Biochemist: The target is a DUF2283 domain-containing protein from a Euryarchaeota archaeon: MMVWIELEDVVQLRIRMLLEIKPGLDIEYSIQEGNWALLTLKDGSRLIGFEFLESSDSWTRPDALLQYYEPADDGFYVGIIIPSSVLEDFKDMIFSIEEFPVTLLTYEDINIEGLVTV

The starting nanobody, numbered sequentially, is: QVQLQESGGGLVQAGDSLRLSCAASGRTSVDYILGWFRQAPGKEREFVAGILWTSGSTHYADFVKGRFTISRDNVKNTVYLQMNSLKPEDTAVYYCAAVPPLDFYLGNFEPAYWGQGTQVTVSS

Structural biologist: Every structure and outcome here is computed, and none is measured.

Biochemist: With T54S/Y105R/L106S, does the binder hold the target any differently?

Structural biologist: Yes, its predicted hold weakens, and it cannot be placed reliably. In the starting CDR3, Tyr105 rests against target Phe76 and Tyr77, and Leu106 against target Lys22 and Ile48. Polar replacements may suit those surfaces poorly, though CDR2's Thr54 changes too.

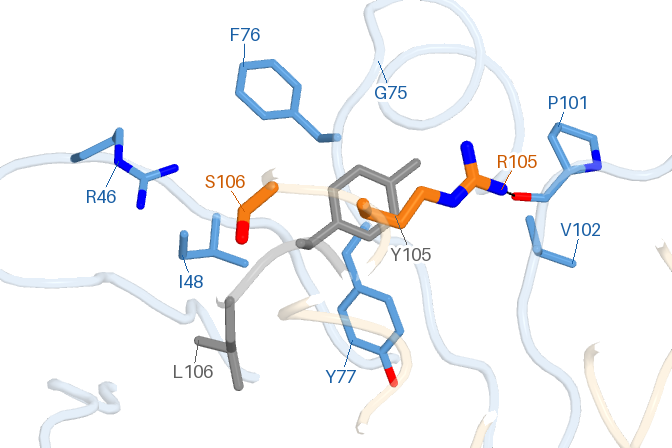
Y105R and L106S near target Ile48, Phe76 and Tyr77, with old side chains gray, new ones orange and target residues blue. Only one of the repeated predictions is pictured each time, with dashes for its possible hydrogen bonds; only those that persist from model to model count as bonds in the text.

Biochemist: What is the impact of S55Y/Y105V?

Structural biologist: Negative in the prediction, again with no dependable placement. Ser55 in CDR2 has no stable contact to lose, but valine removes the ring that meets the target's aromatic pair.

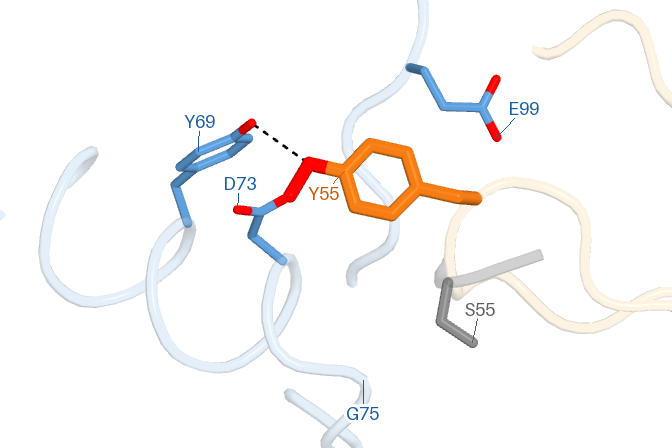
S55Y with target Tyr69, Asp73, Gly75 and Glu99.

Biochemist: Does N108D/P111K retain, exceed or fall short of the starting binding?

Structural biologist: It is predicted to exceed it by far, and becomes the working design. Neither CDR3 position had a steady contact. Now Lys111 grazes target Glu20 and Ile21, and binder Ser55 hydrogen-bonds to the backbone of target Phe100. These small changes hardly explain the gain.

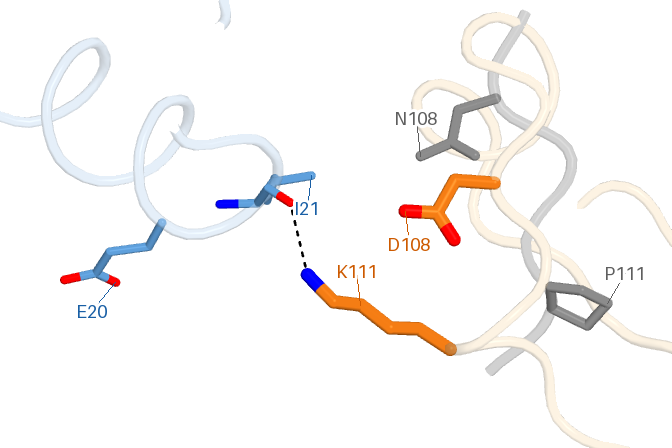
P111K and N108D with target Glu20 and Ile21, the old binder overlaid on the new pose.

Biochemist: Is V30L/K111V bad news for binding?

Structural biologist: Yes, the model says so. Leu30 in CDR1 meets target Leu105 and Asp109 just as valine does, while Val111 loses lysine's light touch on the target, which may be the cost.

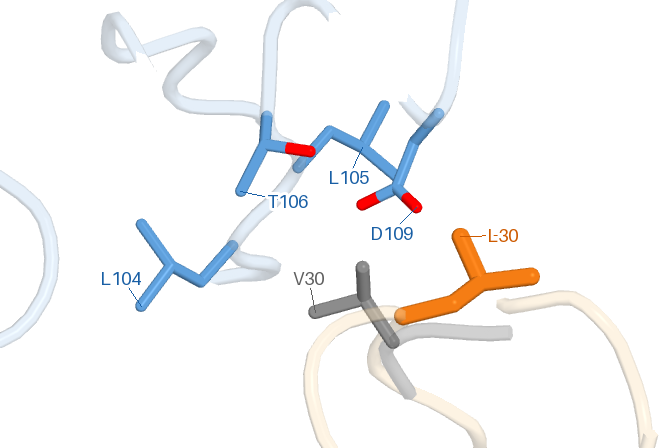
V30L beside target Leu105 and Asp109.

Biochemist: Does D31Y/L106V alter the hold?

Structural biologist: Yes, the predicted hold drops sharply, leaving the placement uncertain. Binder Asp31 only brushes target residues 102 to 104, while Leu106 lies against target Lys22, Asp43 and Ile48. A bulky tyrosine or a valine branching near the backbone might fit badly.

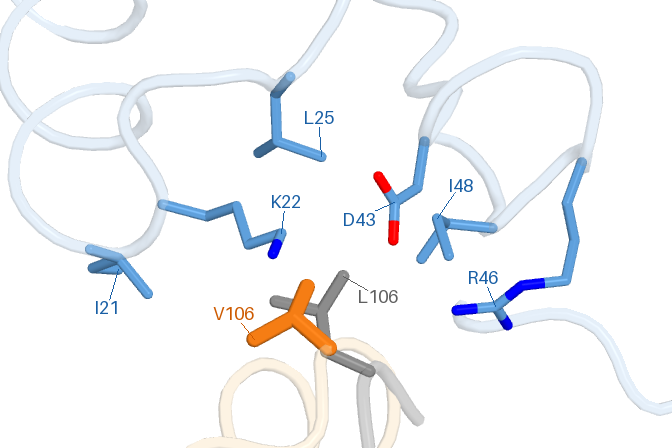
L106V among target Lys22, Asp43, Arg46 and Ile48.

Biochemist: How would you describe the effect of L52I/P101A?

Structural biologist: Strongly negative, as modelled. The binder shifts: its residue 52, in CDR2, moves from target Pro101 and Val102 to Thr103, which CDR3's Ala101 reaches less well than proline. Binder Ser55 also loses its hydrogen bond, and new contacts elsewhere apparently cannot compensate.

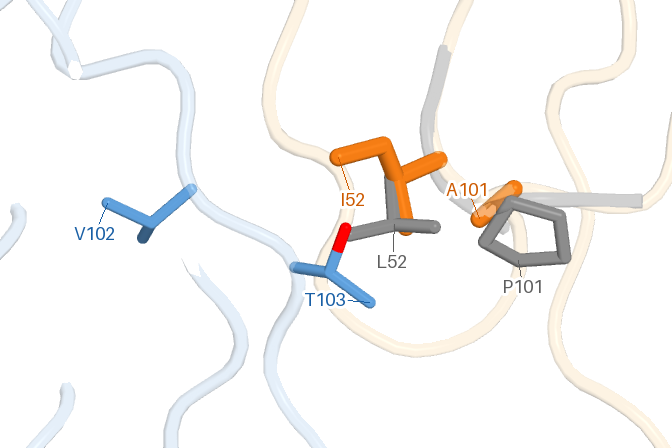
L52I and P101A near target Val102 and Thr103, the old binder overlaid on the new pose.

Biochemist: How does D103L/L106A compare with the working design?

Structural biologist: It exceeds it in predicted binding and replaces it. In CDR3, Asp103 only skims target Ile21, whereas leucine nestles against Ile21 and Lys22, plausibly a better nonpolar match. Ala106 still meets target Lys22 and Ile48 and hydrogen-bonds through the backbone with Arg46. Binder Asp108 gains a salt bridge to target Lys22.

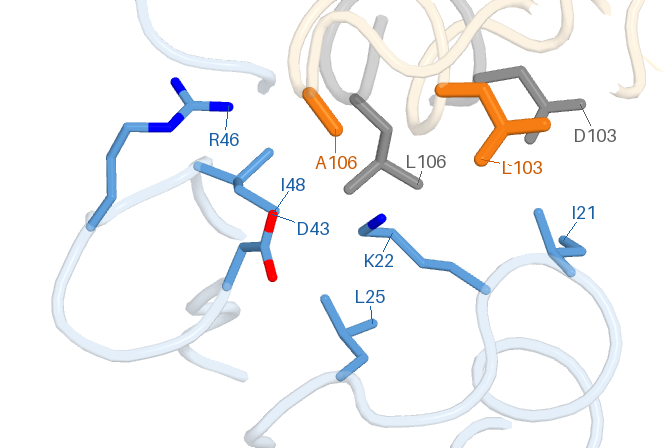
L106A and D103L near target Ile21, Lys22, Arg46 and Ile48.

Biochemist: Is L52I/S57A bad news?

Structural biologist: No, it is predicted to help, and we keep both mutations. Ile52 stays on target Pro101, while CDR2's Ala57 keeps serine's contact with that proline and adds Glu99. Binder Asp31 and Ser55 gain hydrogen bonds to the target backbone. Evidently Ile52's effect depends on its company.

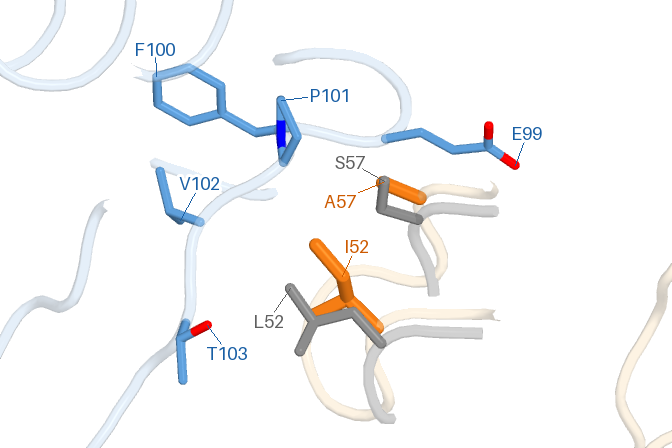
L52I and S57A along target Glu99 to Thr103.

Biochemist: If we swap in I52L/L103K/K111M, does the hold change?

Structural biologist: Yes, it is expected to be far weaker. Leu52 regains target Val102, but Lys103 gives up packing against target Lys22, and Met111 loses lysine's hydrogen bond to the backbone of target Ile21. Lys103 bonds there instead, perhaps bringing positive charge too near Lys22.

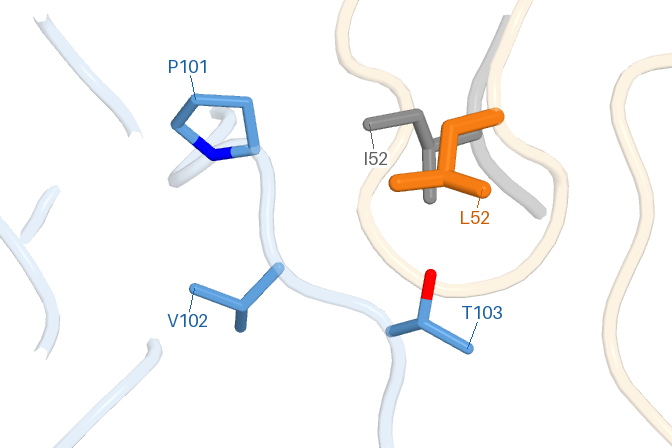
I52L beside target Pro101, Val102 and Thr103.

Biochemist: What impact does D31E/T54S/P101A have?

Structural biologist: Positive in the prediction, so this becomes the working design. The longer Glu31 trades aspartate's backbone hydrogen bond for a salt bridge to target Arg14 and contact with Leu105. Ser54 hydrogen-bonds to the backbone of target Leu104, a residue threonine only brushes. Ala101 keeps proline's contacts with target Tyr77 and Thr103. The new polar pairings probably help, though no mutation is isolated.

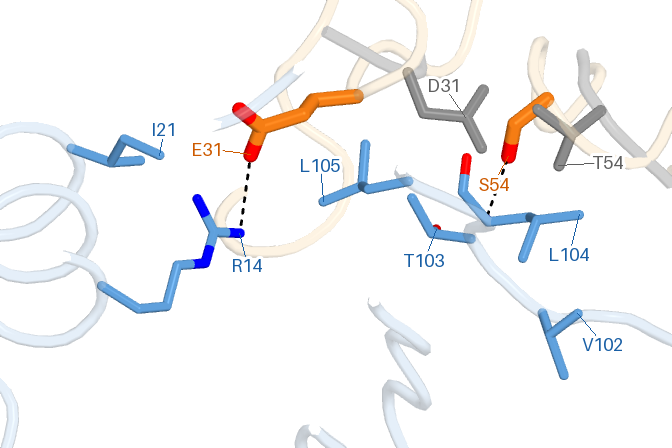
D31E and T54S near target Arg14, Leu104 and Leu105.

Biochemist: Does S55R/L102K match, exceed or fall short of that?

Structural biologist: It falls far short in the model, with no trustworthy placement. Binder Ser55 sits against target Phe95 and Val102, bonding to the latter's backbone, and CDR3's Leu102 touches target Ile21 and Tyr77. Long, charged side chains probably suit these nonpolar spots poorly.

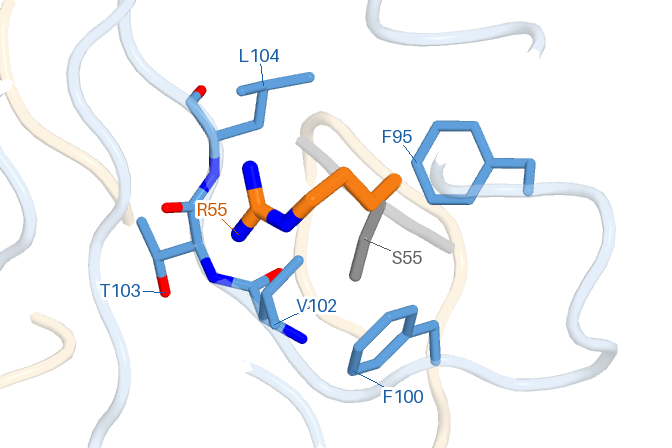
S55R near target Phe95 and Val102, the variant overlaid on the earlier pose.

Biochemist: Is I52L/T58Y bad for binding?

Structural biologist: Yes, predicted binding declines. Leu52 loses isoleucine's contact with target Thr103. In CDR2, Thr58 hydrogen-bonds to target Glu99, whereas tyrosine finds no stable partner. Binder Val30 also loses its packing.

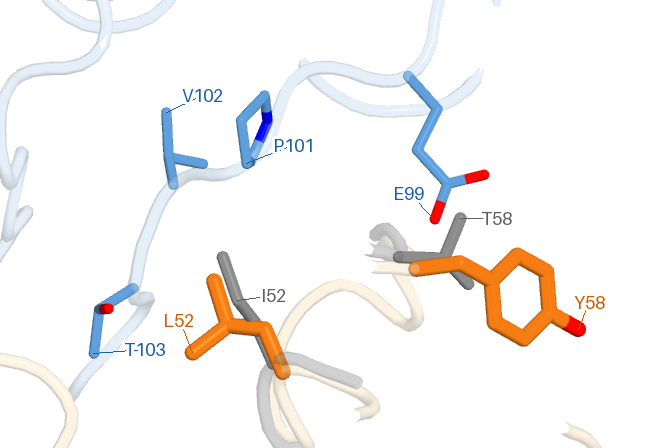
I52L and T58Y near target Glu99, Pro101 and Thr103.

Biochemist: Does W53V/S55T hold on any differently?

Structural biologist: Not really; the prediction is about the same, so the working design stays. CDR2 position 53 makes no steady contact either way. Thr55, also small and hydroxyl-bearing, preserves serine's packing and hydrogen bond.

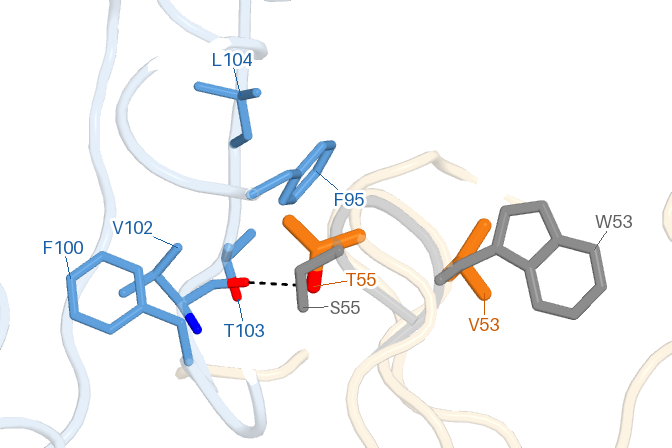
S55T and W53V with target Phe95 and Val102.

Biochemist: And the impact of S54D/L102I/L103F?

Structural biologist: Heavily negative, by prediction. Asp54 loses serine's hold on target Leu104, and binder Ser55 loses its hydrogen bond too. Ile102 exchanges target Ile21 for Leu18, while Phe103 keeps leucine's partners. Disrupted backbone bonding is a plausible cause.

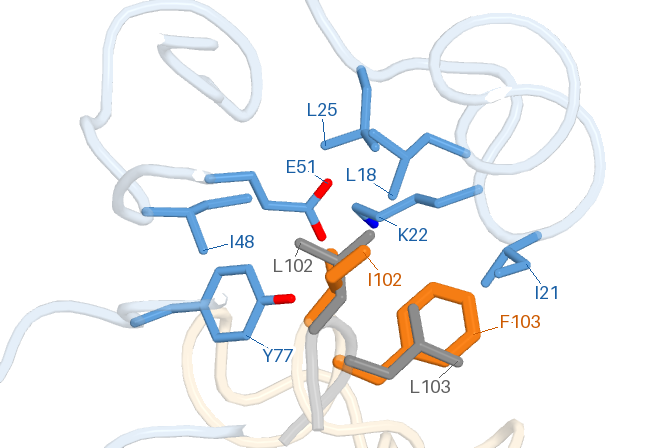
L102I and L103F near target Leu18, Ile21, Lys22 and Tyr77.

Biochemist: Where does Y105V/D108E stand against the working design?

Structural biologist: Its predicted binding falls short. Val105 keeps target Tyr77 and gains a backbone hydrogen bond with Arg46, but loses Gly75 and Phe76. Glu108 retains the salt bridge to target Lys22 yet approaches Asp43, which may repel it.

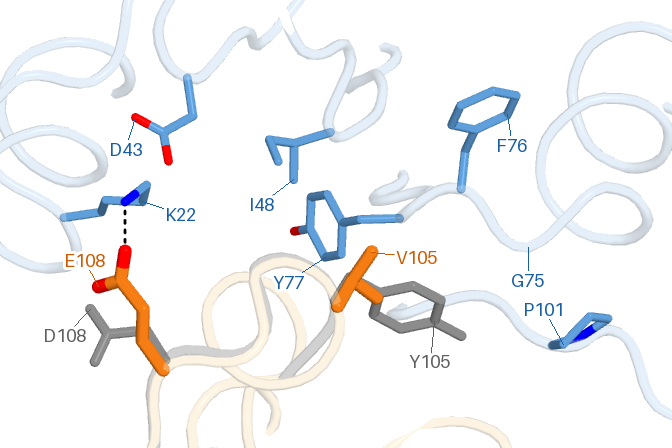
Y105V and D108E near target Lys22, Asp43, Phe76 and Tyr77.

Biochemist: Which design is best overall?

Structural biologist: The one completed by D31E/T54S/P101A, with a confidently modelled interface and far better predicted binding than the start: QVQLQESGGGLVQAGDSLRLSCAASGRTSVEYILGWFRQAPGKEREFVAGIIWSSGATHYADFVKGRFTISRDNVKNTVYLQMNSLKPEDTAVYYCAAVPALLFYAGDFEKAYWGQGTQVTVSS

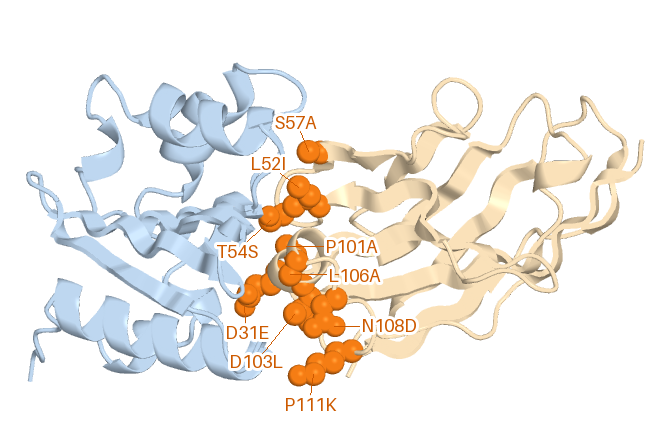
The final complex, with the target pale blue, the binder pale orange and side chains that differ from the start as orange spheres.

Biochemist: What does this target want from a binder?

Structural biologist: In CDR3, the predictions favor leucines at 102 and 103 against target Ile21, Tyr105 across target Gly75 to Tyr77, alanines at 101 and 106, and Asp108 paired with target Lys22. In CDR2, they favor Ile52 and Ala57 on target Pro101, small hydroxyl side chains at 54 and 55 for the target backbone, and Thr58 for target Glu99. In CDR1, Val30 packs against target Leu105 and Glu31 pairs with target Arg14.

Since mutations come in groups, the cautions are inferences: avoid lysine at binder 102 or 103, bulk at 55 or 58, aspartate at 54, glutamate at 108, and losing the ring at 105.